A tyrosine on a loop, in a patch rich in lysines, marks this site on the DUF488 domain-containing protein from Methanobacterium. All structures and outcomes here are computed, with the effect of each substitution inferred from a model of the complex rather than measured.

Target: MNQQVFTIGHSNHLFRAFLELIHKNNINMVVDVRTSPYSKYSPHFNKKPLMKTLEESEIDYVYLGNKIGGKPRDKKFYHEDQLQYHLLEKDEKYQKGLQELVELIPNNTLVLMCSEENPYHCHRHHLISQSLLKKGYSITHIRGNGTLEKVANDYQARLF

Starting binder: SERLMRFYYALKERYPEQVDEQFLEQFLLFTEDMDGDDEDDMEDLRAFYDAYIGPLDDALFRYAWSLIR

In silico complex, binder last:
């Protein structure tokens, strides 16, 4: 049973460098978790061209940023302008997106992609990875230099 | 198409630094025949416009959307 999920930040990588990281880890599916999947500073990673280029490389693309993105527009998820992950995690739309993600895991080697290189500054670590860890999945962050950082189970770490 | 290029040049006149050849290349991808001519495509177009120019005026967005359809 495949219980491993990768994460990556596209940062300002050249697309070739990004694709090399994907291939090195035998990833066949990119799950885009960006709320805003367009930036003039990284046009190769804009949703439409990214999807076309990944499909040309036989890598599937799935967009889930509309459900599990890290910058929701609804102010109910914020306290004093700070996003409250515990409020977002309870949201029905988030849970539907999380379930869609979970359903992809058994048949794919997938990577969650956002823009930020550092996972510890991103919802991919603090929200989505935590939700998946609670469900028993293993999480590995692919860093920009290609190193792999396996996430400790935060729940068990707190007990000790 | 002639309508698309006239729209591009009108945007370029109004937003000369934001509306460049990269903007055009990216916008033209929205005019390709796509499955799911739906709310996700509309949200994508808004996200594209927000990223390059800023928040869309509703009239401008409706016109931009009409050029895709």
């Amino acid at each position: 049973m495949n219980q491993q999920v990768f994460t990556i930040g596209h940062s300002n990588h050249l697309f070739r460098a990004f694709l090399e990281l994907i291939h090195k880890n035998n990833i066949n599916m990119v799950v885009d978790v960006r709320t805003s999947p367009y930036s003039k500073y990284s046009p190769h990673f804009n949703k439409k061209p990214l999807m076309k280029t990944l499909e040309e490389s036989e890598i599937d693309y799935v967009y889930l940023g509309n459900k599990i993105g890290g910058k929701p527009r609804d102010k109910k998820f914020y306290h004093e302008d700070q996003l409250q992950y515990h409020l977002l995690e309870k949201d029905e739309k988030y849970q539907k997106g999380l379930q869609e993600l979970v359903e992809l895991i058994p048949n794919n080697t997938l990577v969650l992609m956002c823009s930020e290189e550092n996972p510890y500054h991103c919802h991919r670590h603090h929200l989505i990875s935590q939700s998946l860890l609670k469900k028993g999945y293993s999480i590995t962050h692919i860093r920009g230099n290609g190193t792999l950082e396996k996430v400790a189970n935060d729940y068990q770490a707190r007990l000790f | 198409s002639e309508r698309l290029m006239r729209f591009y040049y009108a945007l370029k006149e109004r937003y000369p630094e934001q509306v460049d050849e990269q903007f055009l290349e990216q916008f033209l991808l929205f005019t390709e025949d796509m499955d799911g001519d739906d709310e996700d495509d509309m949200e994508d177009l808004r996200a594209f416009y927000d990223a390059y120019i800023g928040p869309l005026d509703d009239a401008l967005f409706r016109y931009a959307w009409s050029l895709i359809r």

That tyrosine is the target's Y38, and the binder surrounds it with F30 from helix 2 and D44, A47, F48 and A51 from helix 3. Nearby, the binder's Q22, Q26 and Y52 meet the target's stretch from S39 to N46, while its acidic E32, D44 and D50 pair with the target's K52, K47 and R73 respectively. Substitutions always refer to the binder, and each trial is built on and compared with the current lead, initially the starting design.

The first trial, D44N+F48K+D50N, brings a steep decline in predicted affinity. The amides give up the charges that paired with the target's K47 and R73, and lysine replaces a ring lying against its Y38. No reliable pose emerges, plausibly because the binder now suits a positive surface poorly.

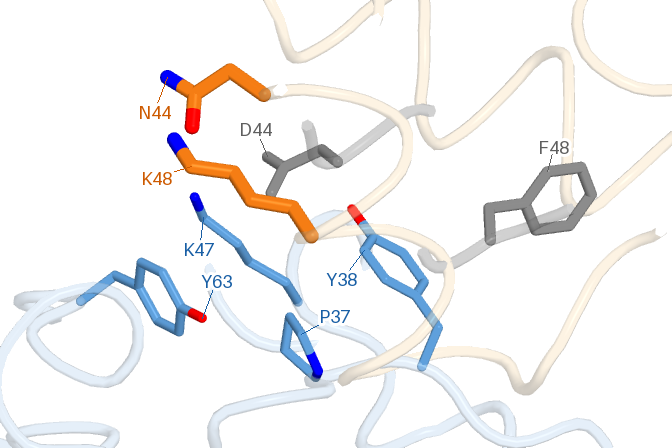
D44N and F48K laid onto the earlier pose near target Y38 and K47, with old side chains gray, new ones orange and target residues blue. Only one of the repeated predictions is pictured each time, with dashes for its possible hydrogen bonds; the text counts only contacts that most of the models share.

With L4F+F30A, the complex is likely tighter, and this variant becomes the current lead. Position 4, in helix 1, has no lasting target contact either way. Alanine at 30 still touches the target's Y38 but leaves its K48, which gains a salt bridge to the binder's E32. Removing the ring may free that lysine, though L4F could also contribute.

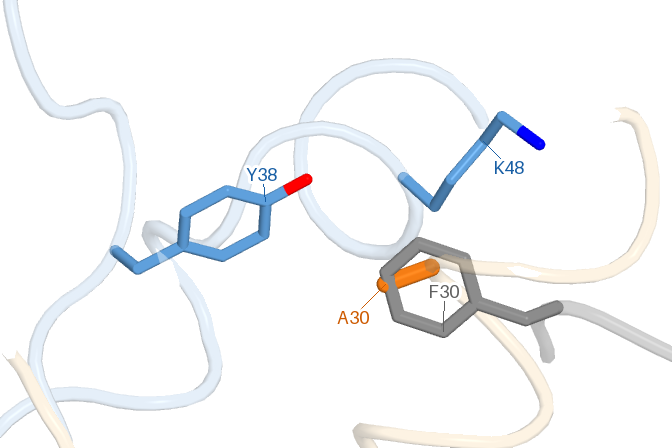
F30A beside target Y38 and K48.

Under D44A+R46Y+Y52R, the binder's modelled hold loosens sharply, with no dependable placement. D44 had offered a hydrogen bond to the target's Y38 and a salt bridge to its K47, while Y52 lay along the target's S39 and K40 and hydrogen-bonded to its N46. Removing the binder's R46 from beside the target's R73 should ease repulsion, but any benefit is hidden.

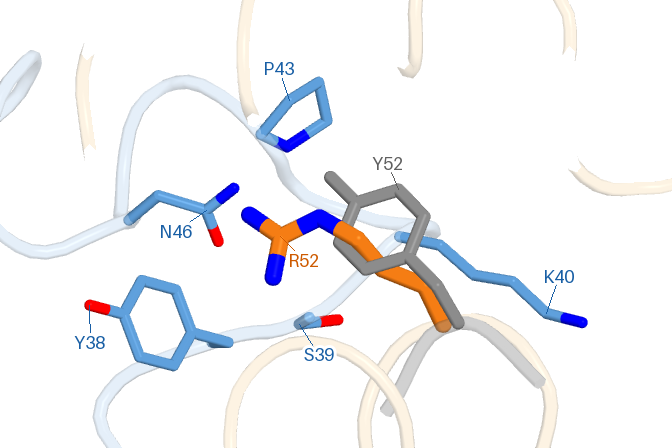
Y52R laid onto the earlier pose among target S39, K40 and N46.

For E32A+Y52Q, predicted affinity falls far below the current lead's, and the binder cannot be placed with confidence. Alanine cannot maintain salt bridges to the target's K48 and K52. Glutamine can hydrogen-bond but lacks tyrosine's broad face, so either substitution could be responsible.

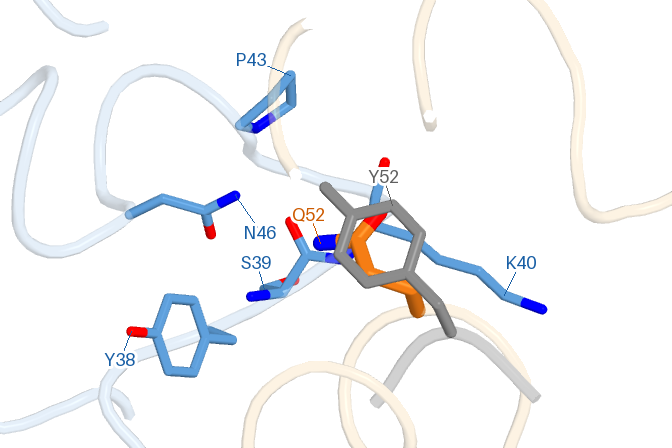
Y52Q laid onto the earlier pose near target S39, K40 and N46.

The complex bearing A30V+D44E+D50E is likely much looser. Valine still touches the target's Y38, and the glutamates preserve the salt bridges to its K47 and R73. However, the binder's Q22 loses the target's K40 backbone, and both Q22 and Q26 leave the target's P43. The added bulk may shift helix 2 out of position.

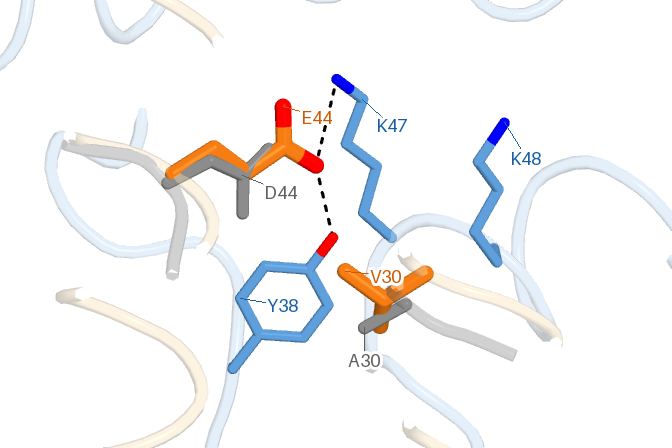
D44E and A30V near target Y38, K47 and K48.

With L29M+D44S, the predicted hold weakens greatly. Methionine, in helix 2, touches the target's K48 as well as P49. Serine keeps the hydrogen bond to the target's Y38 but loses the packing there and the salt bridge to its K47. The binder's Q22 also loses its backbone hydrogen bond, and a new one from the binder's A47 backbone to the target's S36 apparently cannot compensate.

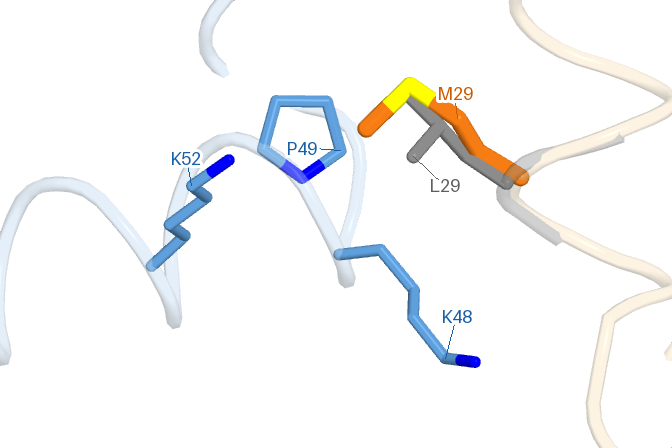
L29M beside target K48, P49 and K52.

M42R+E43D+A47L improves predicted affinity, and all three substitutions join the current lead. Positions 42 and 43 in helix 3 make no persistent target contact, before or after. Leucine at 47 keeps alanine's contacts with the target's S36 and Y38 and also reaches P37. Fuller nonpolar packing against this loop is a reasonable explanation, although A47L is not tested alone.

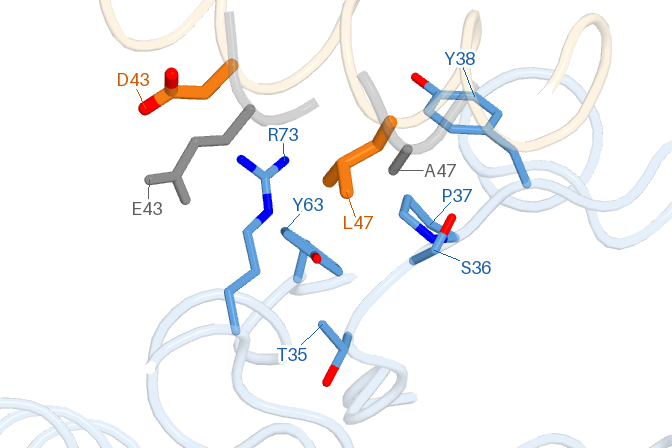
A47L and E43D near target S36, P37 and Y38.

The complex formed with A30N+E32R is likely far looser. Asparagine adds a hydrogen bond to the target's Y38, but arginine abandons the salt bridges to the target's K48 and K52, which would be expected to repel it. The binder's L29 also slips off the target's P49, and its L47 off S36.

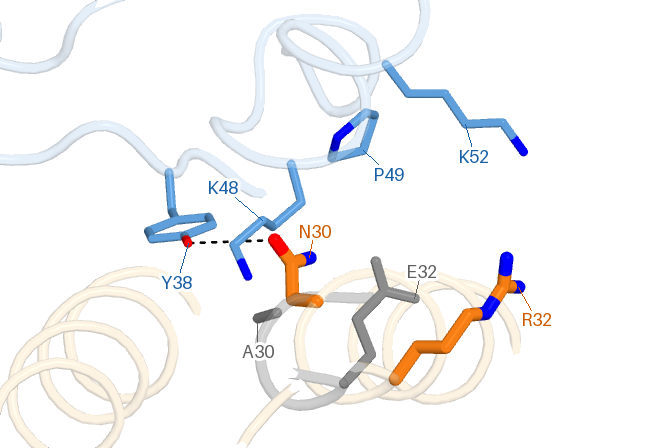
A30N and E32R near target Y38, K48 and K52.

With A30F+R46Q+L47A, the computed hold slackens considerably. Glutamine only grazes the target's R73, and alanine at 47 retains the target's Y38 but loses S36 and P37. As the ring returns to position 30, the binder's E32 loses its salt bridge to the target's K48, supporting the idea that bulk here obstructs that pairing.

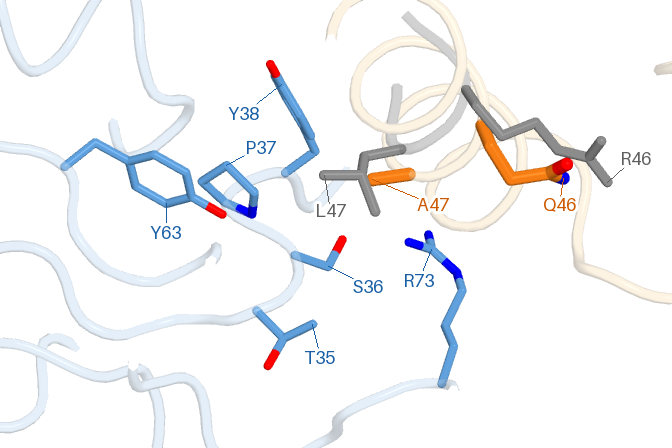
L47A and R46Q near target S36, P37, Y38 and R73.

L29I+D33S+A51V produces a large drop in predicted affinity. In the current lead, the binder's L29 rests against the target's K48, and its loop residue D33 forms a salt bridge to the same lysine. Isoleucine keeps only the target's P49, serine merely brushes K48, and the binder's E32 loses that lysine too. Valine at 51 newly reaches the target's K40 while the binder's Q22 disengages, which may signal crowding.

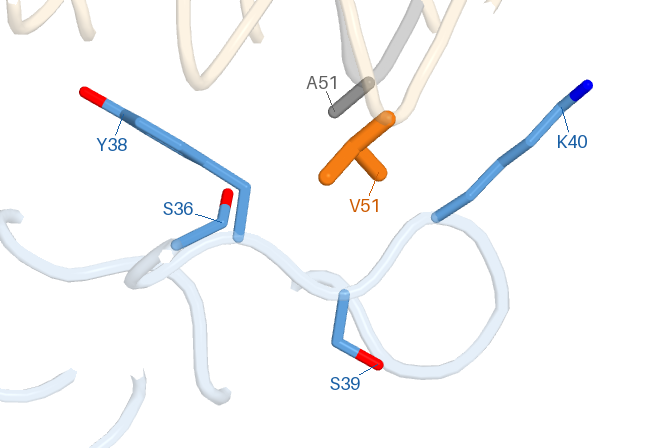
A51V beside target Y38 and K40.

With Q22N+D44E+L47A, the complex is likely looser. The shorter asparagine reaches neither the target's K40 backbone nor its P43, and alanine at 47 touches only the target's S36. Glutamate preserves aspartate's interactions, so the lost reach at 22 and 47 is the more evident explanation.

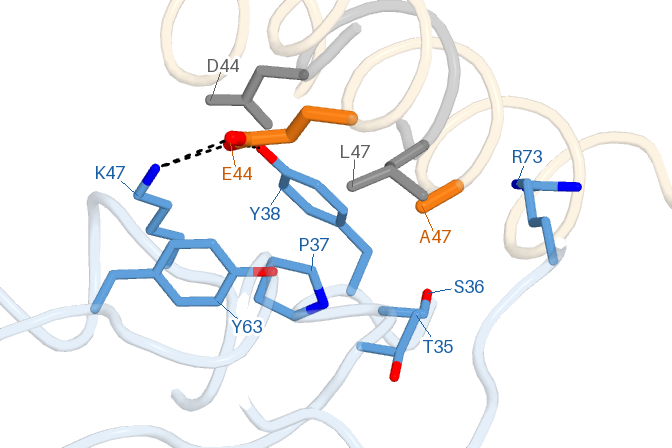
L47A and D44E near target S36, P37, Y38 and K47.

Given Q22F+A51V+Y52S, the predicted hold loosens drastically, and no trustworthy pose remains. Phenylalanine cannot make glutamine's hydrogen bond to the target's K40 backbone, and serine is probably too short to cover the target's S39 and K40. Valine meanwhile adds bulk beside the target's Y38.

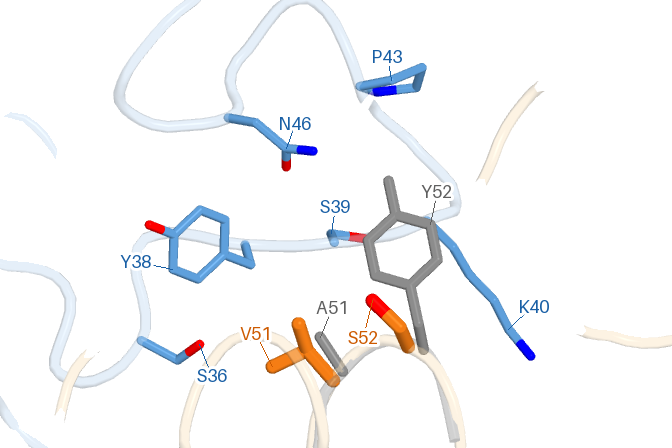
A51V and Y52S laid onto the earlier pose near target Y38, S39, K40 and N46.

For Q26L+D44I, expected affinity declines steeply and the binder's position becomes uncertain. Both substitutions trade polar groups for hydrocarbon. Leucine cannot hydrogen-bond to the target's N46 as glutamine did, and isoleucine offers nothing to the hydroxyl of the target's Y38 or the charge of its K47.

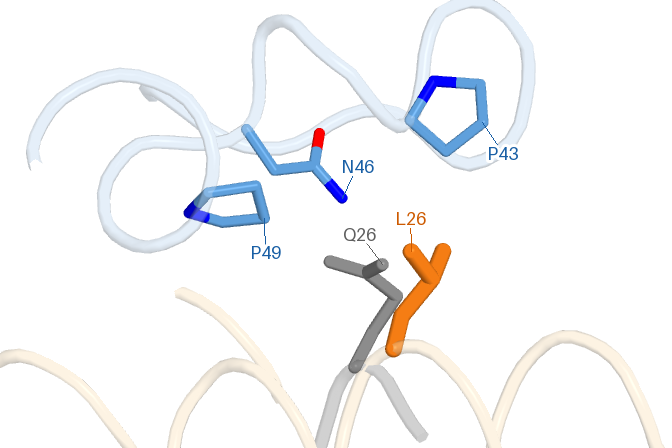
Q26L near target P43, N46 and P49.

The complex carrying Q22Y+Q26H+D44Y is likely much looser, again without a convincing pose. Rings replace the flexible glutamines that served the target's K40, P43 and N46, and the acid facing its K47 disappears. All three newcomers can hydrogen-bond, but presumably not with the geometry this surface needs.

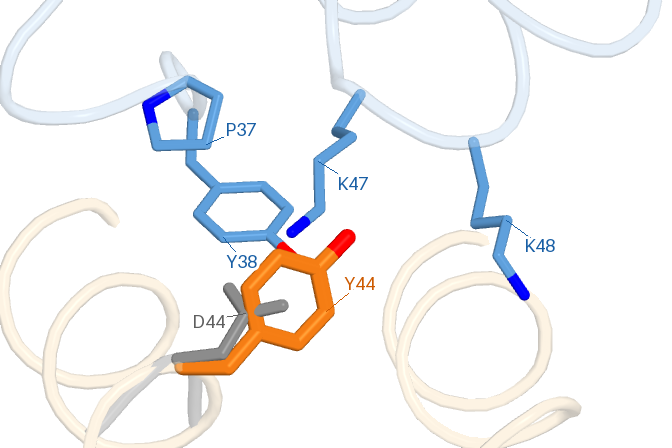
D44Y laid onto the earlier pose near target Y38 and K47.

With R46K+L47D, the modelled hold loosens. Lysine makes only a glancing contact with the target's R73. Aspartate gains a salt bridge to that arginine and still touches the target's S36 and Y38, but gives up P37. Leucine's packing appears to be worth more here than an extra charge pair.

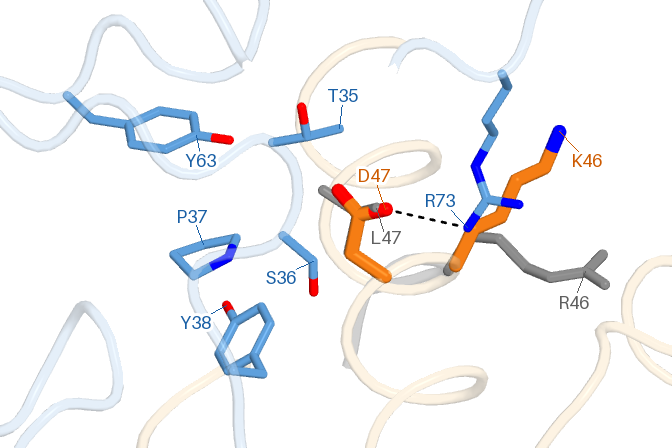
L47D and R46K near target P37, Y38 and R73.

D44S+Y52L sends predicted affinity well below the current lead's. Serine again retains only the hydrogen bond to the target's Y38. Leucine just skims the target's Y38 and K40 and cannot hydrogen-bond to its N46, and the binder's Q22 lets go as well. A nonpolar side chain alone seems a poor stand-in for tyrosine.

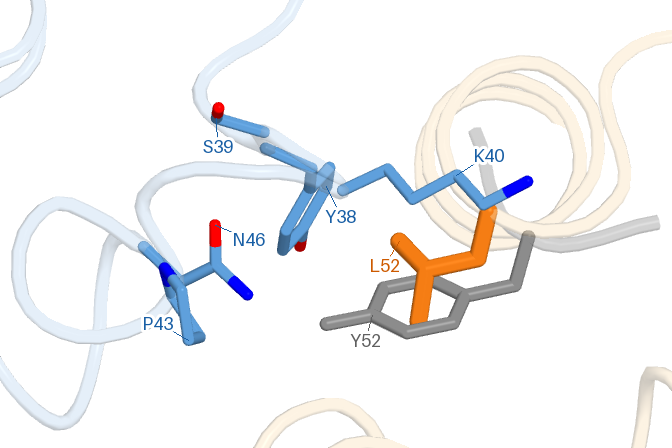
Y52L near target Y38, K40 and N46.

With E32Q+D44T, the complex is likely far looser. Glutamine has nearly glutamate's shape but hardly meets the target's K48, suggesting that charge is what matters. Threonine stays against the target's Y38 without the hydrogen bond or the salt bridge to K47, and the binder's A30 loses touch with Y38.

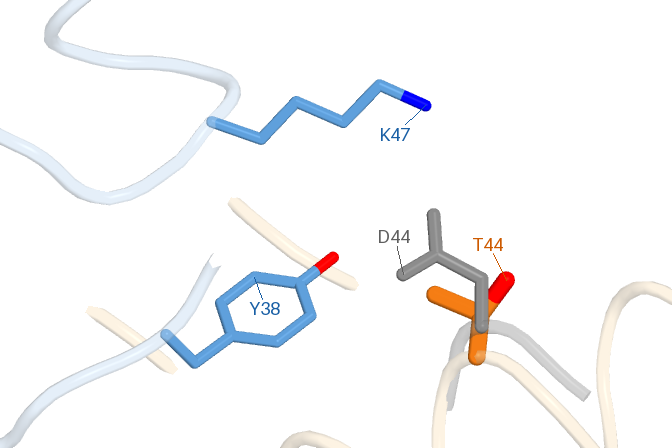
D44T beside target Y38 and K47.

Under Q26V+D44A+A51I, the predicted hold weakens severely, leaving no credible placement. Valine and alanine remove the polar groups that engaged the target's N46, Y38 and K47. Isoleucine may also crowd the target's Y38, though the three effects cannot be separated.

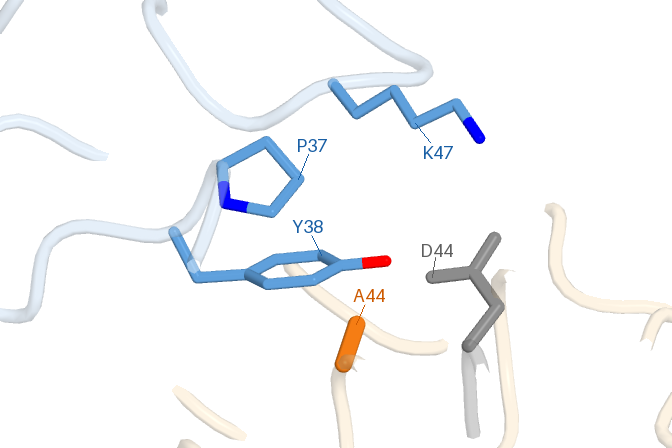
D44A near target P37, Y38 and K47.

The best design overall carries L4F+F30A+M42R+E43D+A47L. It is predicted to bind far better than the starting design, with a confidently modelled interface.

Final binder: SERFMRFYYALKERYPEQVDEQFLEQFLLATEDMDGDDEDDRDDLRLFYDAYIGPLDDALFRYAWSLIR

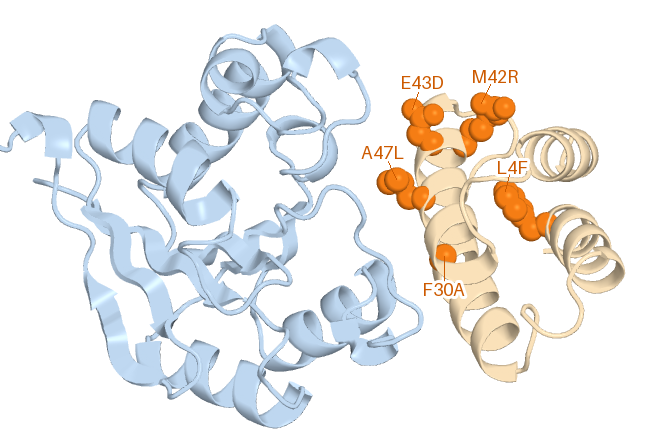
The final complex, with the target pale blue, the binder pale orange and side chains that differ from the start as orange spheres.

What does this target want? Because every trial combines substitutions, the preferences at single positions remain inferences. The predictions favor a close-fitting cradle for the target's Y38: small alanines at binder positions 30 and 51, phenylalanine at 48, and a leucine at 47 that also covers the target's S36 and P37. The binder's L29 adds packing against the target's K48 and P49.

Around that cradle they favor acids, with the binder's D44 serving the target's Y38 and K47, its E32 pairing with K48 and K52, and its D33 with K48. Hydrogen bonds complete the interface, from the binder's Q22 to the target's K40 backbone and from its Q26 and Y52 to the target's N46. The predictions disfavor neutralizing or reversing those acids, enlarging the alanines, shortening L47, and replacing the glutamines or Y52 with side chains that lack their reach and hydrogen-bonding geometry.